A surface that mixes acidic and basic side chains poses a problem of placement: a charge that suits one patch can be repelled by the next, and any polar group buried on binding needs a partner to replace water. This site, on a bacterial nucleotidyltransferase domain-containing protein, presents such a mixture, along with aromatic rings. The binder is an antibody Fv. All structures here are computed models, and the outcomes are predictions drawn from them rather than measurements.

Target sequence: MMYGLTDKQLVQIRQVLSRTPRLERAILFGSRAKGTNHPGSDVDLALFGESFALRDRFRLDNDLDDLDLPFTFDLLLYDQLTNPALRDHIDRVGVTLYEQTS

Starting design: VH: QVQLVQSGAEVKKPGASVKVSCKASGYTFTGSYLHWVRQAPGQGLEWMGRIYPNDGYTKYAPRLQDRVTMTRDTSTSTVYMELSSLRSEDTAVYYCARYSKDPGGSIHVWGQGTTVTVSS VL: DVVMTQSPLSLPVTLGQPASISCKSSQSLEDRDGYIFLNWFQQRPGQSPRRLIYKGSNRDSGVPDRFSGSGSGTDFTLKISRVEAEDVGVYYCMQQLERPRTFGQGTRLEIK

Antibody residues are marked HC (heavy chain) or LC (light chain), and unmarked residues belong to the target. Numbering is sequential along each chain.

At the start, HC Tyr33, HC His35, HC Arg50, HC Tyr99 and LC Arg101 surround the target's loop residue Glu50. HC Tyr52 rests against Phe48 and Tyr78, while CDR-L1 faces Arg22, Arg55 and Arg59.

## Step 1: HC G31K, LC Y35Q and LC R99F

With these mutations, predicted affinity rises. LC Phe99 lies against Glu24, giving up the arginine's salt bridge to that residue and its hydrogen bond to Gln100. LC Gln35 loses most of the tyrosine's contact with Arg55, and HC Lys31 brings a positive charge near Arg87. HC Lys59 gains packing against Glu24, but the contacts do not clearly explain the improvement. This variant becomes the current lead.

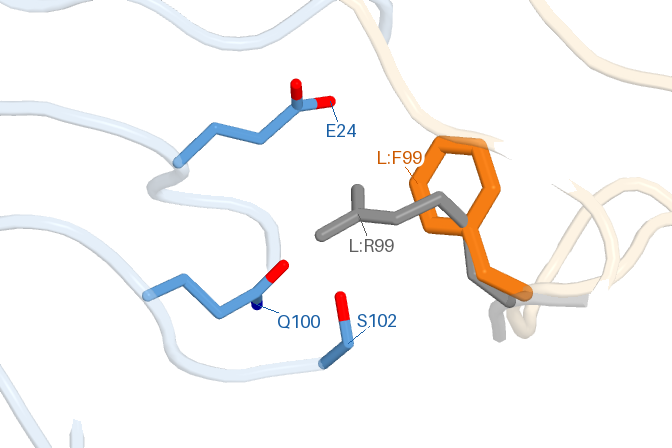
LC R99F beside Glu24, Gln100 and Ser102, with the old side chain gray, the new one orange and target residues blue. In every panel, a dashed line is a polar contact in that particular model; the discussion ignores those that don't recur across predictions.

## Step 2: HC K31M, HC R50K, HC Y99T and LC D31W

The variant ranks far worse than the current lead and is dropped. HC Met31 gains packing against Tyr78, Asp79 and Arg87, and HC Lys50 and HC Thr99 both engage Glu50. However, LC Trp31 replaces a salt bridge to Arg22 with packing, and hydrogen bonds to Glu99 and the Phe52 backbone disappear elsewhere. These polar losses may outweigh the added surface.

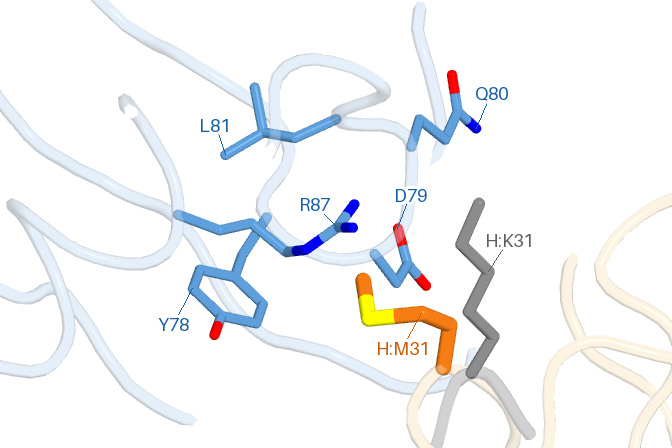
HC K31M with Tyr78, Asp79, Gln80 and Arg87.

## Step 3: HC K31N, HC Y57R and HC Y99F

The modelled interaction gets much weaker, so the current lead stays. No reliable pose emerges, leaving only the old contacts as a guide. Arginine in place of HC Tyr57 could repel Arg25, and HC Phe99 lacks a hydroxyl to bond with the Glu50 backbone.

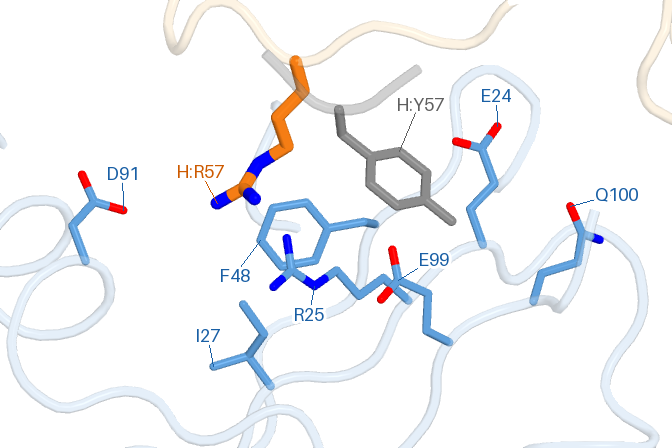
HC Y57R among target residues including Glu24, Arg25 and Glu99.

## Step 4: HC R50H, LC F37Q, LC F99Y and LC R101L

This combination is far inferior by the score and is discarded. Its position on the target is uncertain. It removes the arginines that pair with Glu24 and Glu50, as well as the ring against Arg22, so uncompensated target charges are a plausible cause.

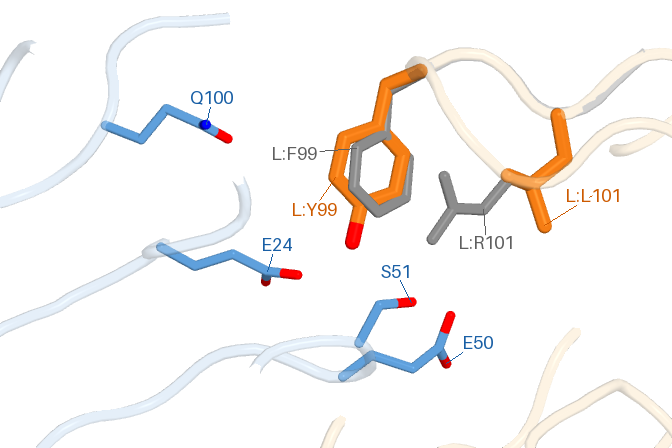
LC F99Y and LC R101L, laid onto the earlier design's pose, near Glu24, Glu50, Ser51 and Gln100.

## Step 5: HC D55N

Predicted affinity is essentially unchanged. The neutral amide gives up the salt bridge to Arg25 and only grazes Phe48 and Tyr78. HC Tyr57 loses its bond to Glu99, while HC Tyr33 and HC Tyr52 gain contacts with Asp79. Either the bridge contributes little or these adjustments offset its loss. The current lead keeps its aspartate.

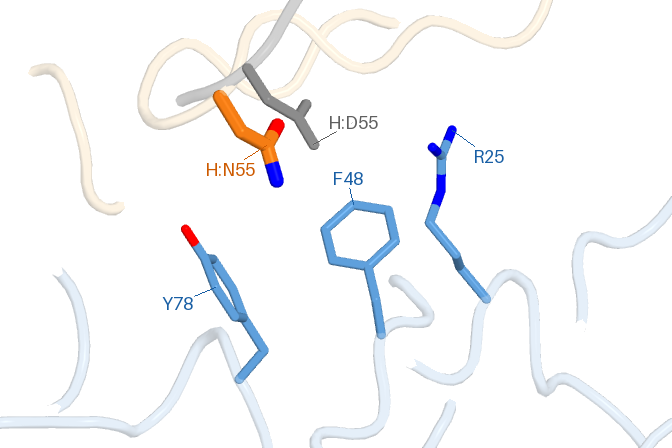
HC D55N with Arg25, Phe48 and Tyr78.

## Step 6: HC N54Y, HC Y57T and HC K101L

The result is expected to be a much weaker binder and is not kept. HC Tyr54 extends its reach beyond Tyr78 to Arg87 and Asp91. Yet the short HC Thr57 loses Glu99 and scarcely reaches Arg25, while HC Leu101 trades a salt bridge to Asp79 and a bond to the Phe52 backbone for packing against Gln80. The new contacts apparently cannot repay these losses.

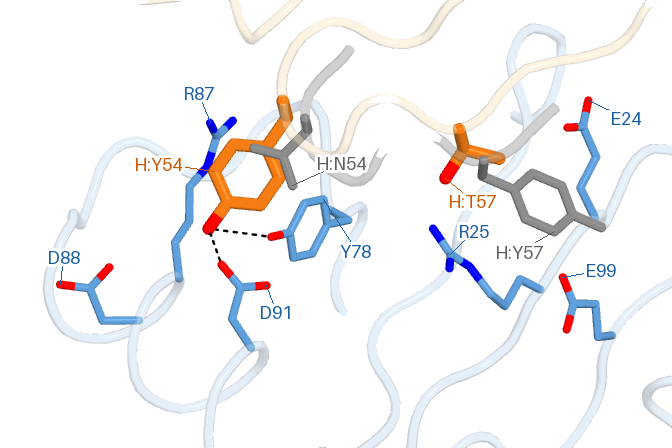
HC N54Y and HC Y57T with Arg25, Tyr78, Arg87, Asp91 and Glu99.

## Step 7: LC L97D

The design ranks about level with the current lead, which is retained. The aspartate forms a salt bridge with Arg22, which the leucine hardly reaches, but LC Asp31 now sits near the like-charged Asp56. That repulsion, or the cost of stripping water from a carboxylate, may cancel the benefit.

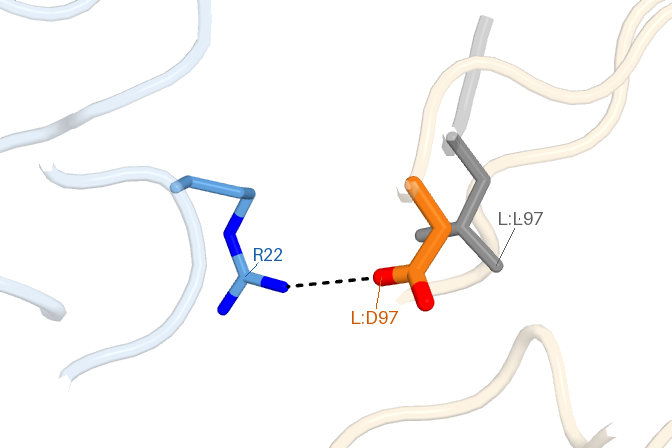
LC L97D beside Arg22.

## Step 8: HC S32D, HC L34M, HC N54S and LC Q96N

The modelled interaction gets stronger, and all four mutations enter the current lead. HC Ser54 preserves the hydrogen bond to Tyr78 without the asparagine's packing. HC positions 32 and 34 make no consistent target contact before or after, and LC position 96 only brushes Ser51. The contacts do not account for the gain; an effect on loop shape is possible, but no single mutation can be credited.

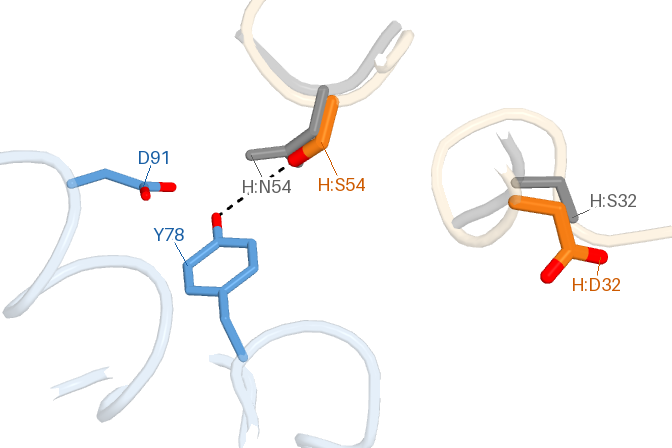
HC N54S and HC S32D, shown with Tyr78 and Asp91.

## Step 9: HC K31V, HC Y99A and LC F37Y

Predicted affinity falls, and the current lead stands. LC Tyr37 keeps a ring against Arg22 and adds hydrogen bonds to Arg22 and Arg55. Meanwhile, HC Val31 loses the lysine's bond to the Asp79 backbone, and HC Ala99 gives up hydrogen bonds to Glu50 and Ser51 along with most of its packing. The heavy-chain losses probably dominate.

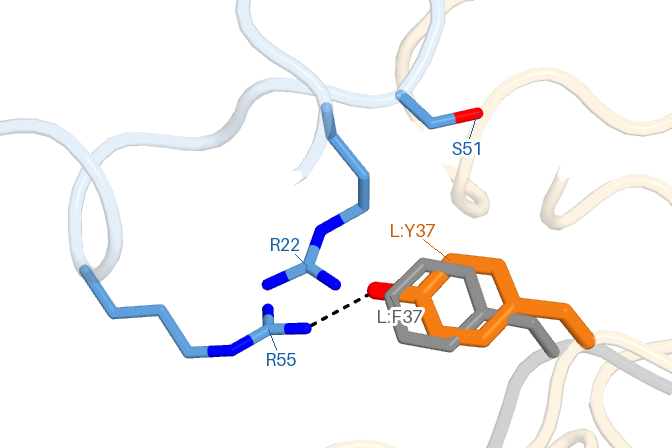
LC F37Y with Arg22, Ser51 and Arg55.

## Step 10: HC R50K, HC Y52E and HC K101Y

This set ranks far worse and is rejected. HC Lys50 still pairs with Glu24, but HC Glu52 abandons aromatic packing against Phe48 and Tyr78 and places a negative charge near Asp79. HC Tyr101 also loses the lysine's links to Asp79 and the Phe52 backbone. Asp79 thus exchanges a complementary charge for a like one, a likely penalty.

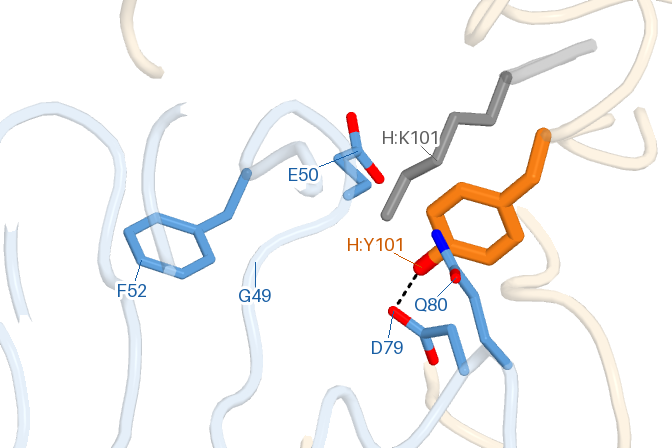
HC K101Y with Gly49, Glu50, Phe52, Asp79 and Gln80.

## Step 11: HC Y57N, HC K101N, LC F37L and LC L97I

Predicted affinity falls sharply, so none of these is carried forward. HC Asn57 retains contact with Arg25 but loses Glu99. HC Asn101 bonds to the Glu50 backbone, yet has no charge to offer Asp79. Neither LC Leu37 nor LC Ile97 holds contact with Arg22, so the cost may be spread over several patches.

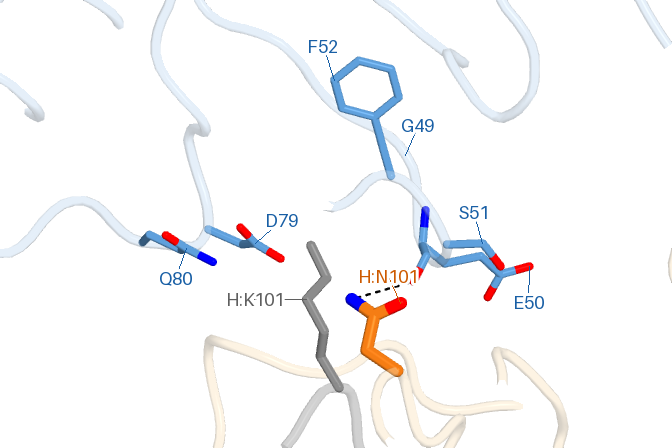
HC K101N beside the Gly49 to Phe52 loop, Asp79 and Gln80.

## Step 12: HC H35A, HC R50E and LC D33P

By the score, the variant is far inferior, and it is set aside. It cannot be placed reliably on the target. The mutations remove a hydrogen bond donor for Glu50 and the salt bridge partners of Glu24 and Arg59. The charge reversal at HC position 50 would also be expected to repel the nearby target glutamates.

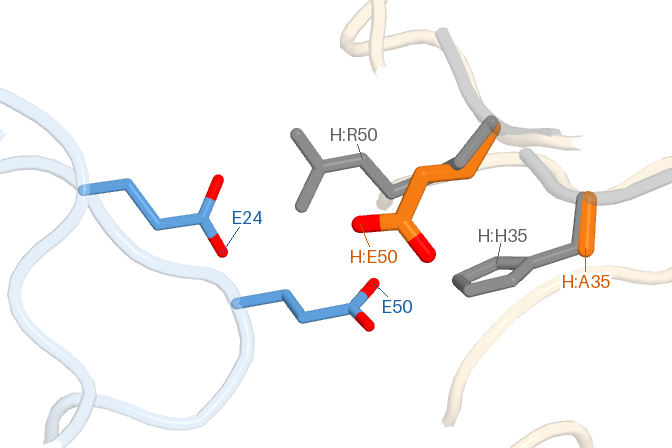
HC R50E and HC H35A, overlaid on the earlier design's pose, with the target's Glu24 and Glu50.

## Step 13: LC Q35Y

Restoring the original tyrosine gives a design that ranks better and becomes the current lead. Where glutamine has no lasting contact, the ring lies against Arg55, plausibly because an aromatic face suits the flat, cationic guanidinium group. LC Asp31 also regains its salt bridge to Arg55, and HC Tyr33 engages Asp79. Step 1 may therefore have succeeded despite LC Y35Q.

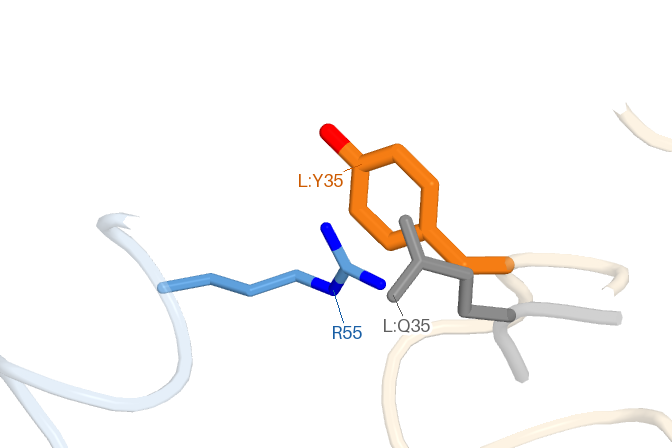
LC Q35Y beside Arg55.

## Step 14: LC F37M

This single mutation makes the modelled interaction much weaker, and phenylalanine stays. Methionine loses the packing against Arg22 and merely skims Ser51. In the heavy chain, HC Lys31 and HC Tyr33 lose their bonds to Asp79. A rigid ring here appears to help seat the whole Fv in a way that a flexible hydrophobic chain does not.

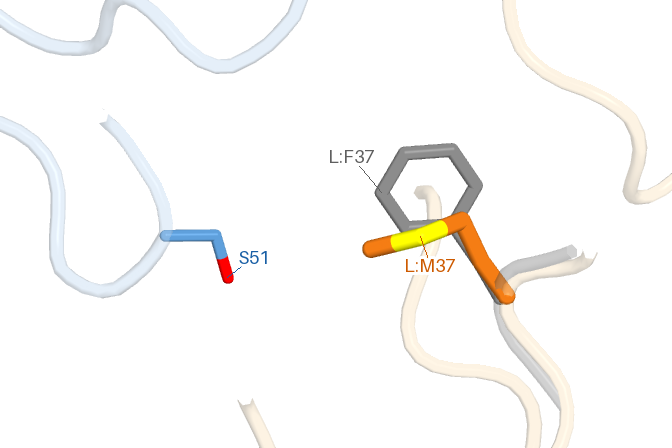
LC F37M near Ser51, with the old binder laid onto the new pose.

## Step 15: HC S54N, LC R32D and LC R101Y

The variant ranks far worse, leaving the current lead in place. No dependable pose is available. LC R32D could in principle relieve repulsion with Arg59, but LC R101Y removes an arginine that pairs with Glu50 and bonds to Ser51. That loss is a reasonable suspect, although it is not tested alone.

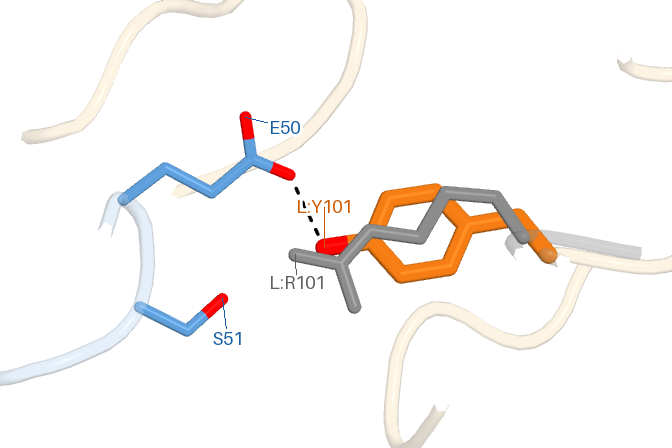
LC R101Y with Glu50 and Ser51.

## Step 16: HC Y52F, LC D33H and LC F99H

A much weaker binder is expected, and the mutations are dropped. The binding geometry is again unresolved. HC Phe52 retains a ring for Phe48 and Tyr78, but the histidines replace a carboxylate paired with Arg59 and a phenyl group resting on Glu24 and Glu50. Any of the three changes could contribute.

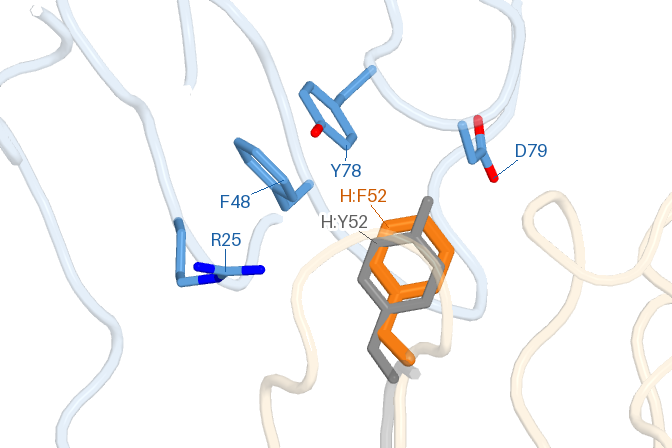
HC Y52F with Arg25, Phe48, Tyr78 and Asp79.

## Step 17: HC K31R, LC D33Y, LC Y35R and LC F37G

Predicted affinity falls steeply, and the current lead is kept. HC Arg31 and LC Tyr33 substitute packing for polar bonds to Asp79 and Arg59, respectively. LC Arg35 leaves Arg55 and pairs with Asp56, but lies close to Arg22 and Arg59, while LC Gly37 offers Arg22 no side chain. CDR-L1 probably becomes a poor match for this basic patch in both charge and shape.

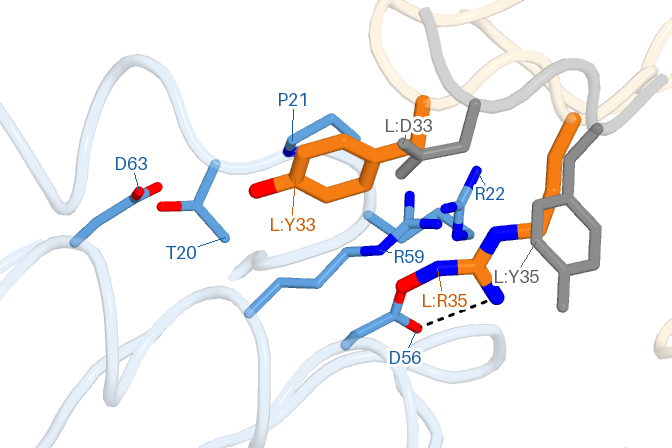
LC D33Y and LC Y35R near Pro21, Arg22, Asp56 and Arg59, with the old binder laid onto the new pose.

## What the target wants from a binder

The best design is the one from step 13, which ranks far better than the start and has a confidently predicted interface. It carries HC G31K, HC S32D, HC L34M, HC N54S, LC Q96N and LC R99F.

Final design: VH: QVQLVQSGAEVKKPGASVKVSCKASGYTFTKDYMHWVRQAPGQGLEWMGRIYPSDGYTKYAPRLQDRVTMTRDTSTSTVYMELSSLRSEDTAVYYCARYSKDPGGSIHVWGQGTTVTVSS VL: DVVMTQSPLSLPVTLGQPASISCKSSQSLEDRDGYIFLNWFQQRPGQSPRRLIYKGSNRDSGVPDRFSGSGSGTDFTLKISRVEAEDVGVYYCMQNLEFPRTFGQGTRLEIK

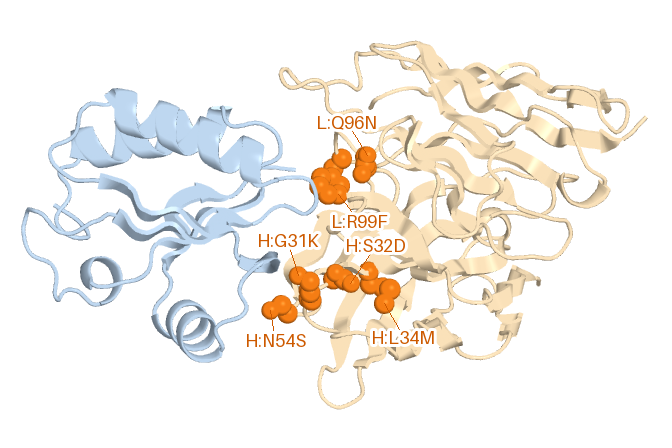
The whole final complex, with the target pale blue, the binder pale orange and side chains that differ from the start as orange spheres.

The predictions favor positive charges and hydrogen bond donors around the target's acids. HC Arg50 pairs with Glu24 and Glu50, LC Arg101 with Glu50, and HC Lys101 with Asp79, while HC His35 and HC Tyr99 bond to the Glu50 loop. Every variant altering these residues ranks worse, though always with other mutations present.

At the basic patch, the models prefer aromatic rings supported by carboxylates. Single mutations give the clearest evidence for LC Phe37 against Arg22 and LC Tyr35 against Arg55, and LC Asp31 and LC Asp33 supply the neighboring salt bridges. Rings also appear to suit HC position 52 against Phe48 and Tyr78, HC position 57 against Arg25 and Glu99, and LC position 99 against Glu24 and Glu50. A small serine suffices for the bond from HC position 54 to Tyr78.

The predictions argue against replacing these rings with small or flexible side chains, removing the cations around Glu50 and Asp79, or adding like charges to either charged patch. A salt bridge alone is an unreliable guide: neither removing one at HC position 55 nor adding one at LC position 97 appreciably changes predicted affinity.